The surface that this nanobody covered on the cell division protein SepF, from Fusobacteriaceae, consisted of a helix and the strands beside it. The helix presented a mixture of charged and hydrophobic side chains, and the strands were joined by a short loop.

The target sequence was: MVADNNNVDIVFLKPSKFEDCVICAKYIKEDKIVNMNLSQLDDKDSRRVLDYVAGAIFITKADIVNVGNRIFCSVPVNKSFLNETDRESVRDYETEEEIIRG

The starting nanobody was: EVQLVESGGGLVQPGGSLTLSCAASGFTVSDYFMAWYRQAPGKKRELVAGIISDGGTYYMDSVKGRFTISRDNAKNSVYLQMNSLRAEDTAVYYCATFLVEGDVSEIVWGQGTLVTVSS

The two are predicted to dock like this:
Amino acid sequence: MVADNNNVDIVFLKPSKFEDCVICAKYIKEDKIVNMNLSQLDDKDSRRVLDYVAGAIFITKADIVNVGNRIFCSVPVNKSFLNETDRESVRDYETEEEIIRG
Amino acid sequence: EVQLVESGGGLVQPGGSLTLSCAASGFTVSDYFMAWYRQAPGKKRELVAGIISDGGTYYMDSVKGRFTISRDNAKNSVYLQMNSLRAEDTAVYYCATFLVEGDVSEIVWGQGTLVTVSS
């Protein structure tokens, strides 16, 4: 059964098979924050899911962030976010022009 | 080691063309969604073009008809052909992928290559 998503801002998904990519893309196209936990998929199906949702990402201009091992979050273009899980890699766009080497 | 290395940036006049290259190592580009992003000074990094494993391509609206993404599997490389360049295309261009290999997952970025369209 599909819940009424008109009142939902964030969707957490854990696809168990490639075909669940359709549900992932649906919520991305609806401008939800979509957290996709790919840990139940093997490498091949994880890549296929990411391939499939790429179209929805382009249509909505969503950002994709990696928030944990095999966990990718799509954030709508009109939402701000801060990803503190990636602090060890100091590749912040605000500091890029100050320290750029290459 | 997983690595993306961009090249081909430079100074070009409006209306000109450039080809960007992205050489990948440590993974097979044909297995992954491969993307070009760009970031102009003071602006948010934006998705420009992408190519999925079956060869399907996507473009942001402002570059459709002017830019072409392609892939050479033998060279494990992705390219961005940029035609009819405009001042607003000035940016650092990054190649990227969403890596998923066993216990490793990350968004892999190259170091970027600067494209300047002089006006």

Residues were numbered sequentially along each chain, without an antibody numbering scheme. All structures and outcomes were computed rather than measured, so every statement about binding was a prediction from a modelled interface. Each mutant was built on the best design so far, called the reference, and compared with it.

The first mutant, Ile52Leu+Phe98Leu, had weaker predicted binding, so the starting design remained the reference. In CDR2, leucine met the target's Asp51 as isoleucine had. In CDR3, Leu98 kept the ring's target partners, Leu50, Ile64 and Phe72, although a salt bridge elsewhere, from binder Lys44 to target Asp63, disappeared. The smaller Leu98 may have filled its hydrophobic patch less well, but neither substitution was tested alone.

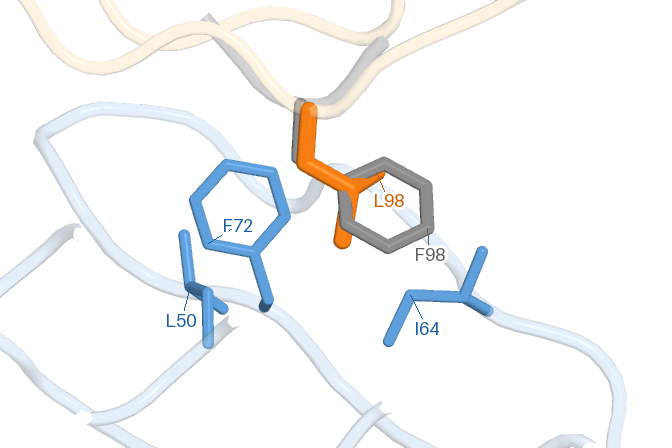
Phe98Leu is shown with the old side chain in gray, the new one in orange, and target residues Leu50, Ile64 and Phe72 in blue. In every panel, a dashed line is a polar contact in that particular model; only those that persist from model to model count as bonds in the text.

Ile52Thr was predicted to boost binding and became the reference. Both side chains rested against the target's Asp51, and a small, polar threonine plausibly made a better neighbour for that carboxylate. Nearby, target Arg47 traded a hydrogen bond with the backbone of binder Asp31 for one with binder Tyr32.

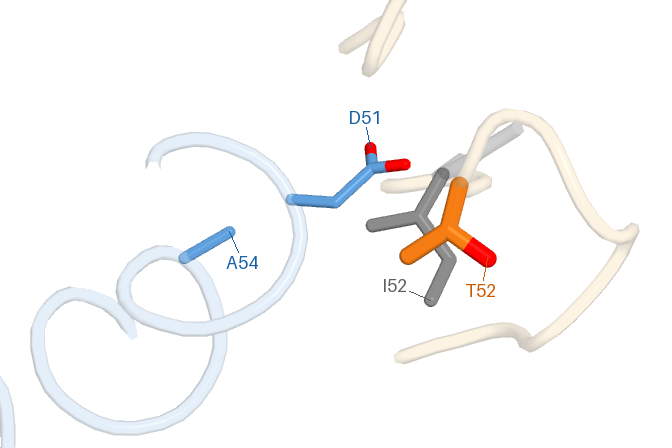
Ile52Thr is shown beside target Asp51 and Ala54.

Tyr32Asp, in CDR1, left the nanobody less likely to bind, by the model, and was dropped. Tyrosine had both lain against the target's Arg47 and hydrogen-bonded to it, whereas aspartate formed a salt bridge. Pairing the charges apparently did not replace the broad contact that a ring offered the arginine.

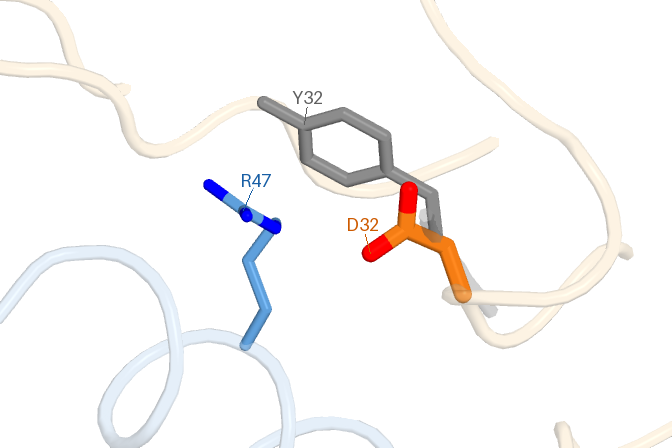
Tyr32Asp is shown with target Arg47.

Phe33Met+Gly102Leu brought a large predicted loss. In the reference, Phe33 of CDR1 had touched Asp51, Ala54 and Phe58 on the target helix, while the backbone of Gly102 in CDR3 had hydrogen-bonded to target Asp43 and Arg70. The mutant could not be placed reliably, so its contacts were unknown. Losing the ring or crowding the glycine's position could each have contributed.

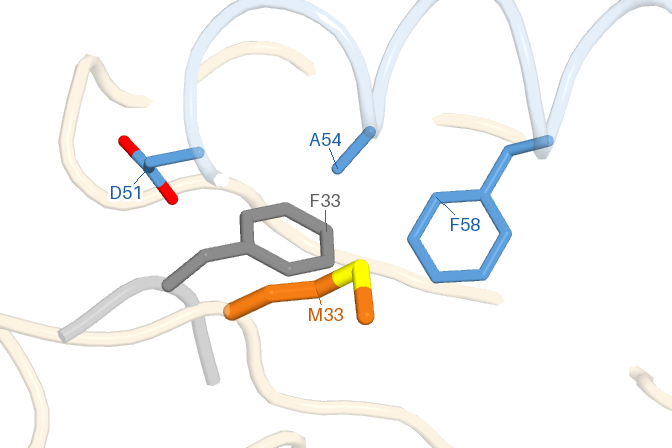
Phe33Met is shown with target Asp51, Ala54 and Phe58.

With Phe33Ile alone, predicted binding was much weaker. Isoleucine reached the same target residues and added Leu50, but its backbone no longer bonded to Asp51. The binder's Phe98 also lost touch with target Leu50, and the binder's Asp54 came near the like charge of target Asp51. A side chain branched close to the backbone seemed to seat the loops less well on the helix.

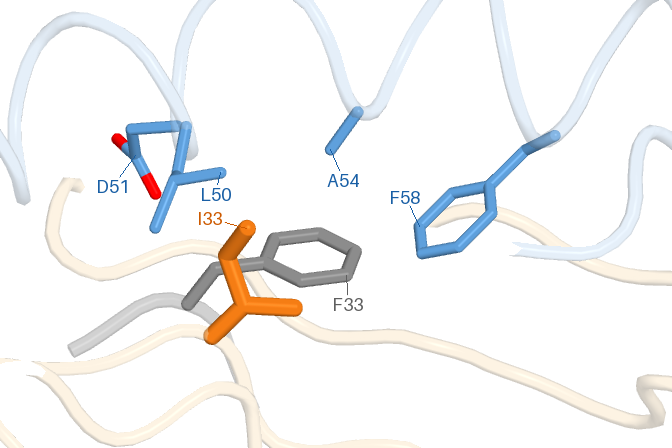
Phe33Ile is shown among target Leu50, Asp51, Ala54 and Phe58.

Gly50His+Glu106Asp was predicted to diminish binding sharply. In CDR2, histidine pressed against the target's Phe58, which glycine had only grazed. In CDR3, either acid at position 106 stayed at the fringe of target Asn66 and Phe72. The histidine may have been too bulky, but the contacts did not settle the cause.

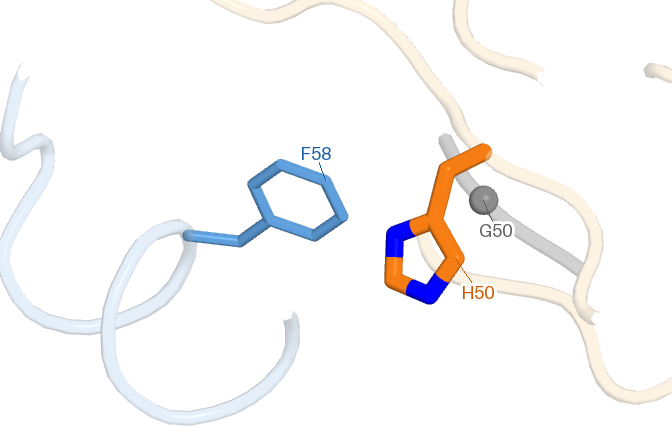
Gly50His is shown next to target Phe58.

Val100Pro, in CDR3, made the design far less likely to bind, by the model. Valine had nestled among the target's Ser46, Arg70 and Phe72, with a backbone hydrogen bond to Arg47. Proline leaned instead on Ser46, Arg47 and Leu50 of the helix, and its backbone bond went to Arg70. Its rigid ring probably reshaped a loop that had spanned helix and strand.

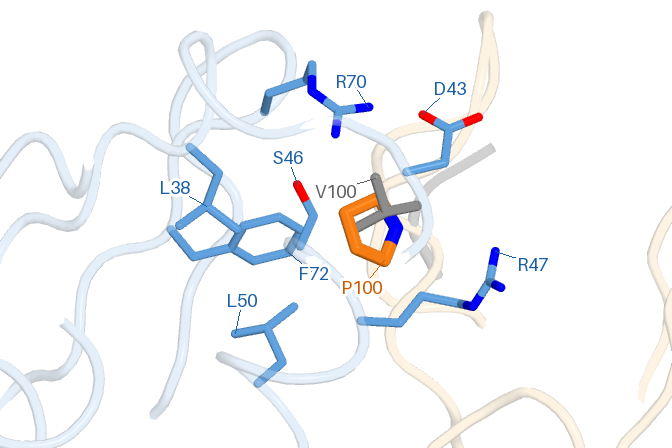
Val100Pro is shown with target residues including Ser46, Arg47, Leu50, Arg70 and Phe72.

For Ser105Asn, further along CDR3, the predicted loss was large. Serine had hydrogen-bonded to the target's Asn66 and to the backbone of Gly68 and Arg70. Asparagine kept bonds to Asn66 and Arg70 but lost the one to Gly68, and binder Phe98 again parted from target Leu50. The longer amide may have fitted poorly where a compact hydroxyl had sat.

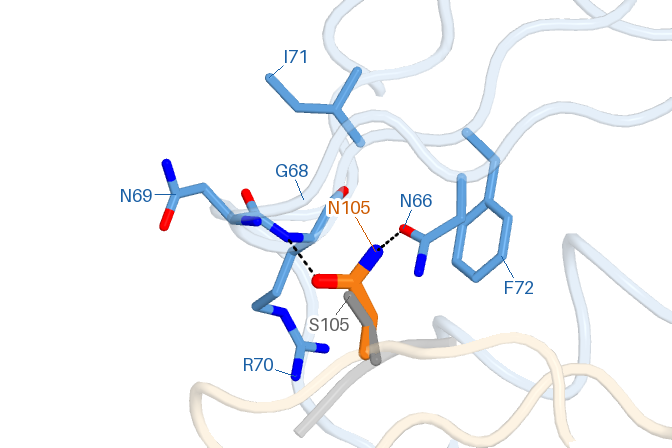
Ser105Asn is shown near target Asn66, Gly68, Arg70 and Phe72.

Tyr59Val left predicted binding about the same, so the reference still carried only Ile52Thr. Both side chains at this CDR2 position merely brushed the target's Phe58, which suggested that the ring had contributed little to the interface.

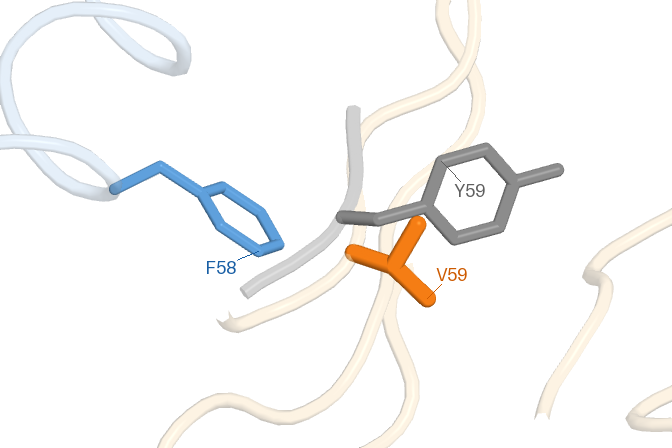
Tyr59Val is shown with target Phe58.

Ser53Thr+Phe98Trp gave a predicted gain, and both substitutions were carried forward. Thr53 in CDR2 preserved serine's hydrogen bonds to the target's Asp51 and added close contact with it. Trp98 retained target Leu50 and Ile64 and extended to Ala54 and Ile57, although binder Phe33 lost its backbone bond to Asp51. Fuller coverage of the hydrophobic patch was a reasonable explanation, consistent with the earlier leucine mutant, but the credit belonged to the pair.

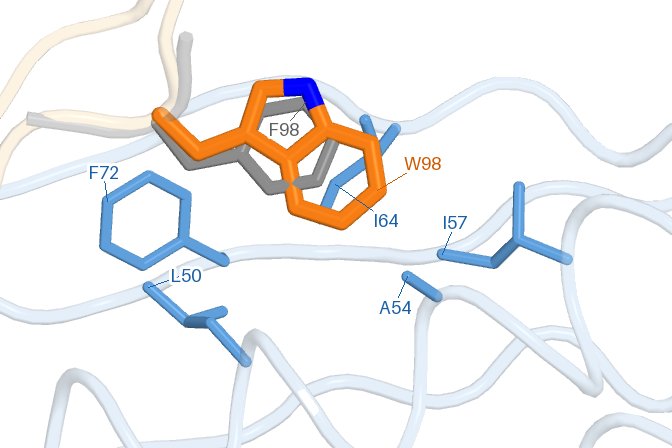
Phe98Trp is shown against target Leu50, Ala54, Ile57, Ile64 and Phe72.

Tyr59Trp+Val100His had far weaker predicted binding than this new reference. Trp59 remained at the margin of the target's Phe58. His100 still touched target Ser46 and Phe72, but gave up valine's contact with Arg70 and its backbone bond to Arg47. Those losses, together with the proline result, made position 100 the likelier cause, though the histidine was never tested alone.

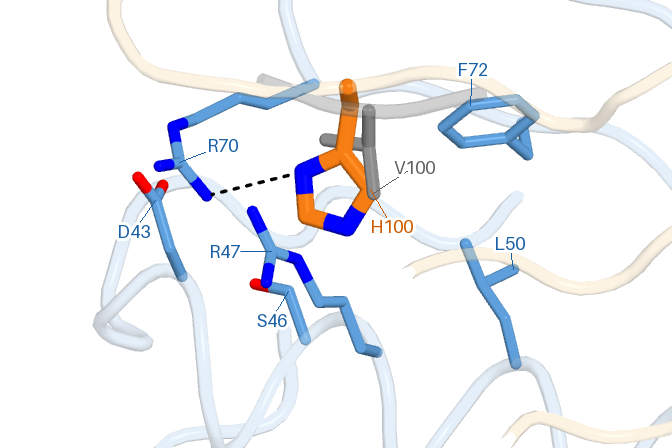
Val100His is shown with target residues including Ser46, Arg47, Arg70 and Phe72.

Asp54Ser, in the binder's CDR2, made no appreciable difference to predicted binding and was not kept. It removed a negative charge from beside the target's Asp51 and left only a glancing contact. Any repulsion between the two acids was apparently mild.

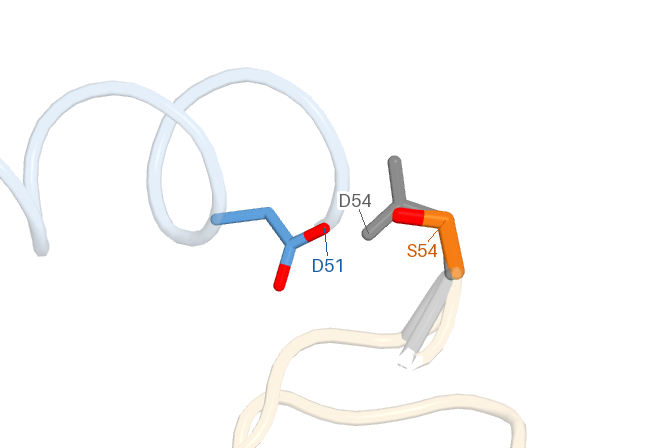
Asp54Ser is shown beside target Asp51.

With Leu99Ile, predicted binding held level and the reference stood. Either isomer at this CDR3 position scarcely reached the target's Phe72. A salt bridge appeared between binder Glu101 and target Arg47, but brought no evident benefit.

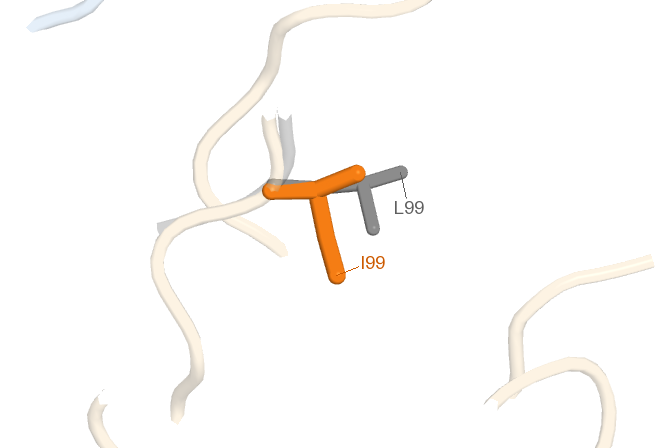
Leu99Ile is shown with no target residue close enough to be drawn.

Asp54Ala was about as likely to bind as the reference, by the model, and was set aside. Like serine, alanine removed the charge and hardly met the target's Asp51, supporting the view that this pair of acids cost little.

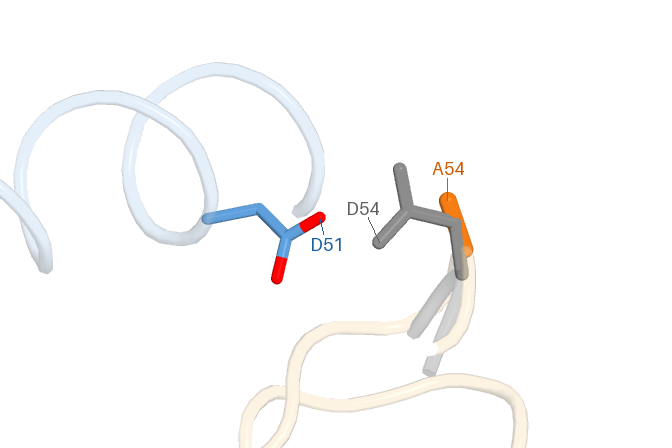
Asp54Ala is shown beside target Asp51.

Ser105Thr was essentially neutral for predicted binding, so serine stayed. Threonine kept the hydrogen bond to the backbone of target Arg70 and exchanged those to Asn66 and Gly68 for one to Asn69. Set against the asparagine result, this suggested that the target's loop accepted a small hydroxyl side chain in more than one arrangement.

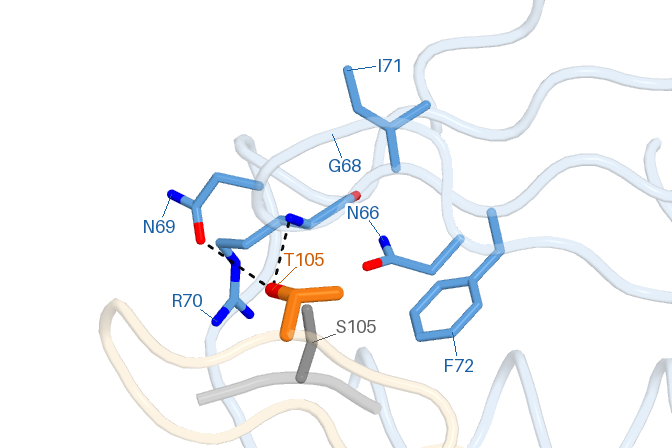
Ser105Thr is shown near target Asn66, Gly68, Asn69, Arg70 and Phe72.

Ile107Arg, in CDR3, was predicted to diminish binding greatly. Isoleucine had rested on the target's Phe72, whereas arginine only skimmed Asn66. The binder's Trp98 also lost its contacts with target Leu50, Ala54 and Ile57. A long, charged side chain seemed to suit this hydrophobic spot poorly and to disturb the neighbouring tryptophan.

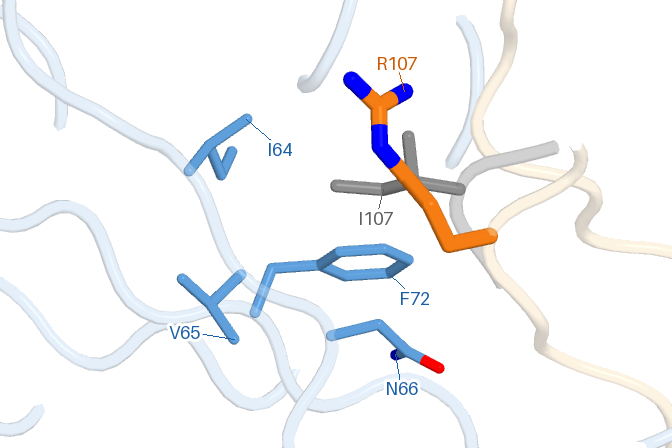
Ile107Arg is shown with target Ile64, Val65, Asn66 and Phe72.

With Tyr32Phe, predicted binding was stronger, and the mutant became the reference. The ring stayed against the target's Arg47 without tyrosine's hydrogen bond, and binder Glu101 formed a salt bridge to that arginine. The same bridge had appeared with Leu99Ile without a gain, so it did not fully explain the result. Alongside Tyr32Asp, this mutant suggested that the ring mattered more here than a polar group.

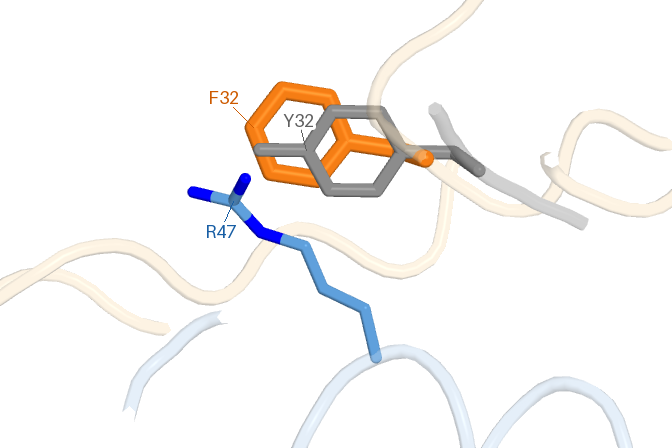
Tyr32Phe is shown with target Arg47.

Ile107Leu left predicted binding much as it had been and was not adopted. Isoleucine in this reference touched the target's Val65 and Phe72, and leucine kept both while adding Ile64. The position appeared to accept either aliphatic shape, in contrast to arginine.

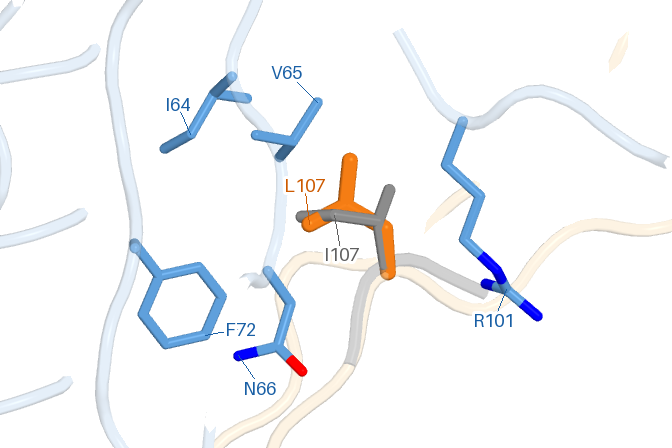
Ile107Leu is shown with target residues including Ile64, Val65 and Phe72.

The best design overall was therefore Tyr32Phe+Ile52Thr+Ser53Thr+Phe98Trp. Its predicted binding was far stronger than that of the starting nanobody, and its interface was modelled with confidence.

Its sequence was: EVQLVESGGGLVQPGGSLTLSCAASGFTVSDFFMAWYRQAPGKKRELVAGITTDGGTYYMDSVKGRFTISRDNAKNSVYLQMNSLRAEDTAVYYCATWLVEGDVSEIVWGQGTLVTVSS

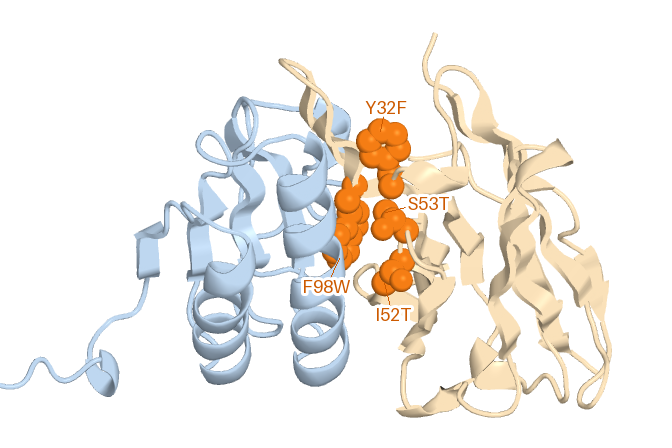
The whole final complex is shown with the target in pale blue, the binder in pale orange, and the side chains that differ from the start as orange spheres.

Along the target helix, the predictions favored aromatic rings at binder positions 32 and 33, facing Arg47 and Ala54, and small polar threonines at 52 and 53 around Asp51. The binder's Leu47 and Tyr58 covered target Phe58, but were never varied. In CDR3, the favored design placed a large aromatic residue at 98 over target Leu50, Ala54, Ile57 and Ile64, although tryptophan was tested only together with Thr53. It also kept a compact valine at 100, a glycine bonding through its backbone at 102, a small hydroxyl side chain at 105 beside the target's loop, and an aliphatic residue at 107 against target Val65 and Phe72.

The predictions argued against giving up the rings at binder positions 32 and 33, and against proline at 100, asparagine at 105 or arginine at 107. Added bulk at 50, 100 or 102 was also suspect, on the weaker evidence of paired substitutions. Overall, they favored a binder that covered the hydrophobic surface between helix and strands while keeping compact side chains where CDR3 made its hydrogen bonds.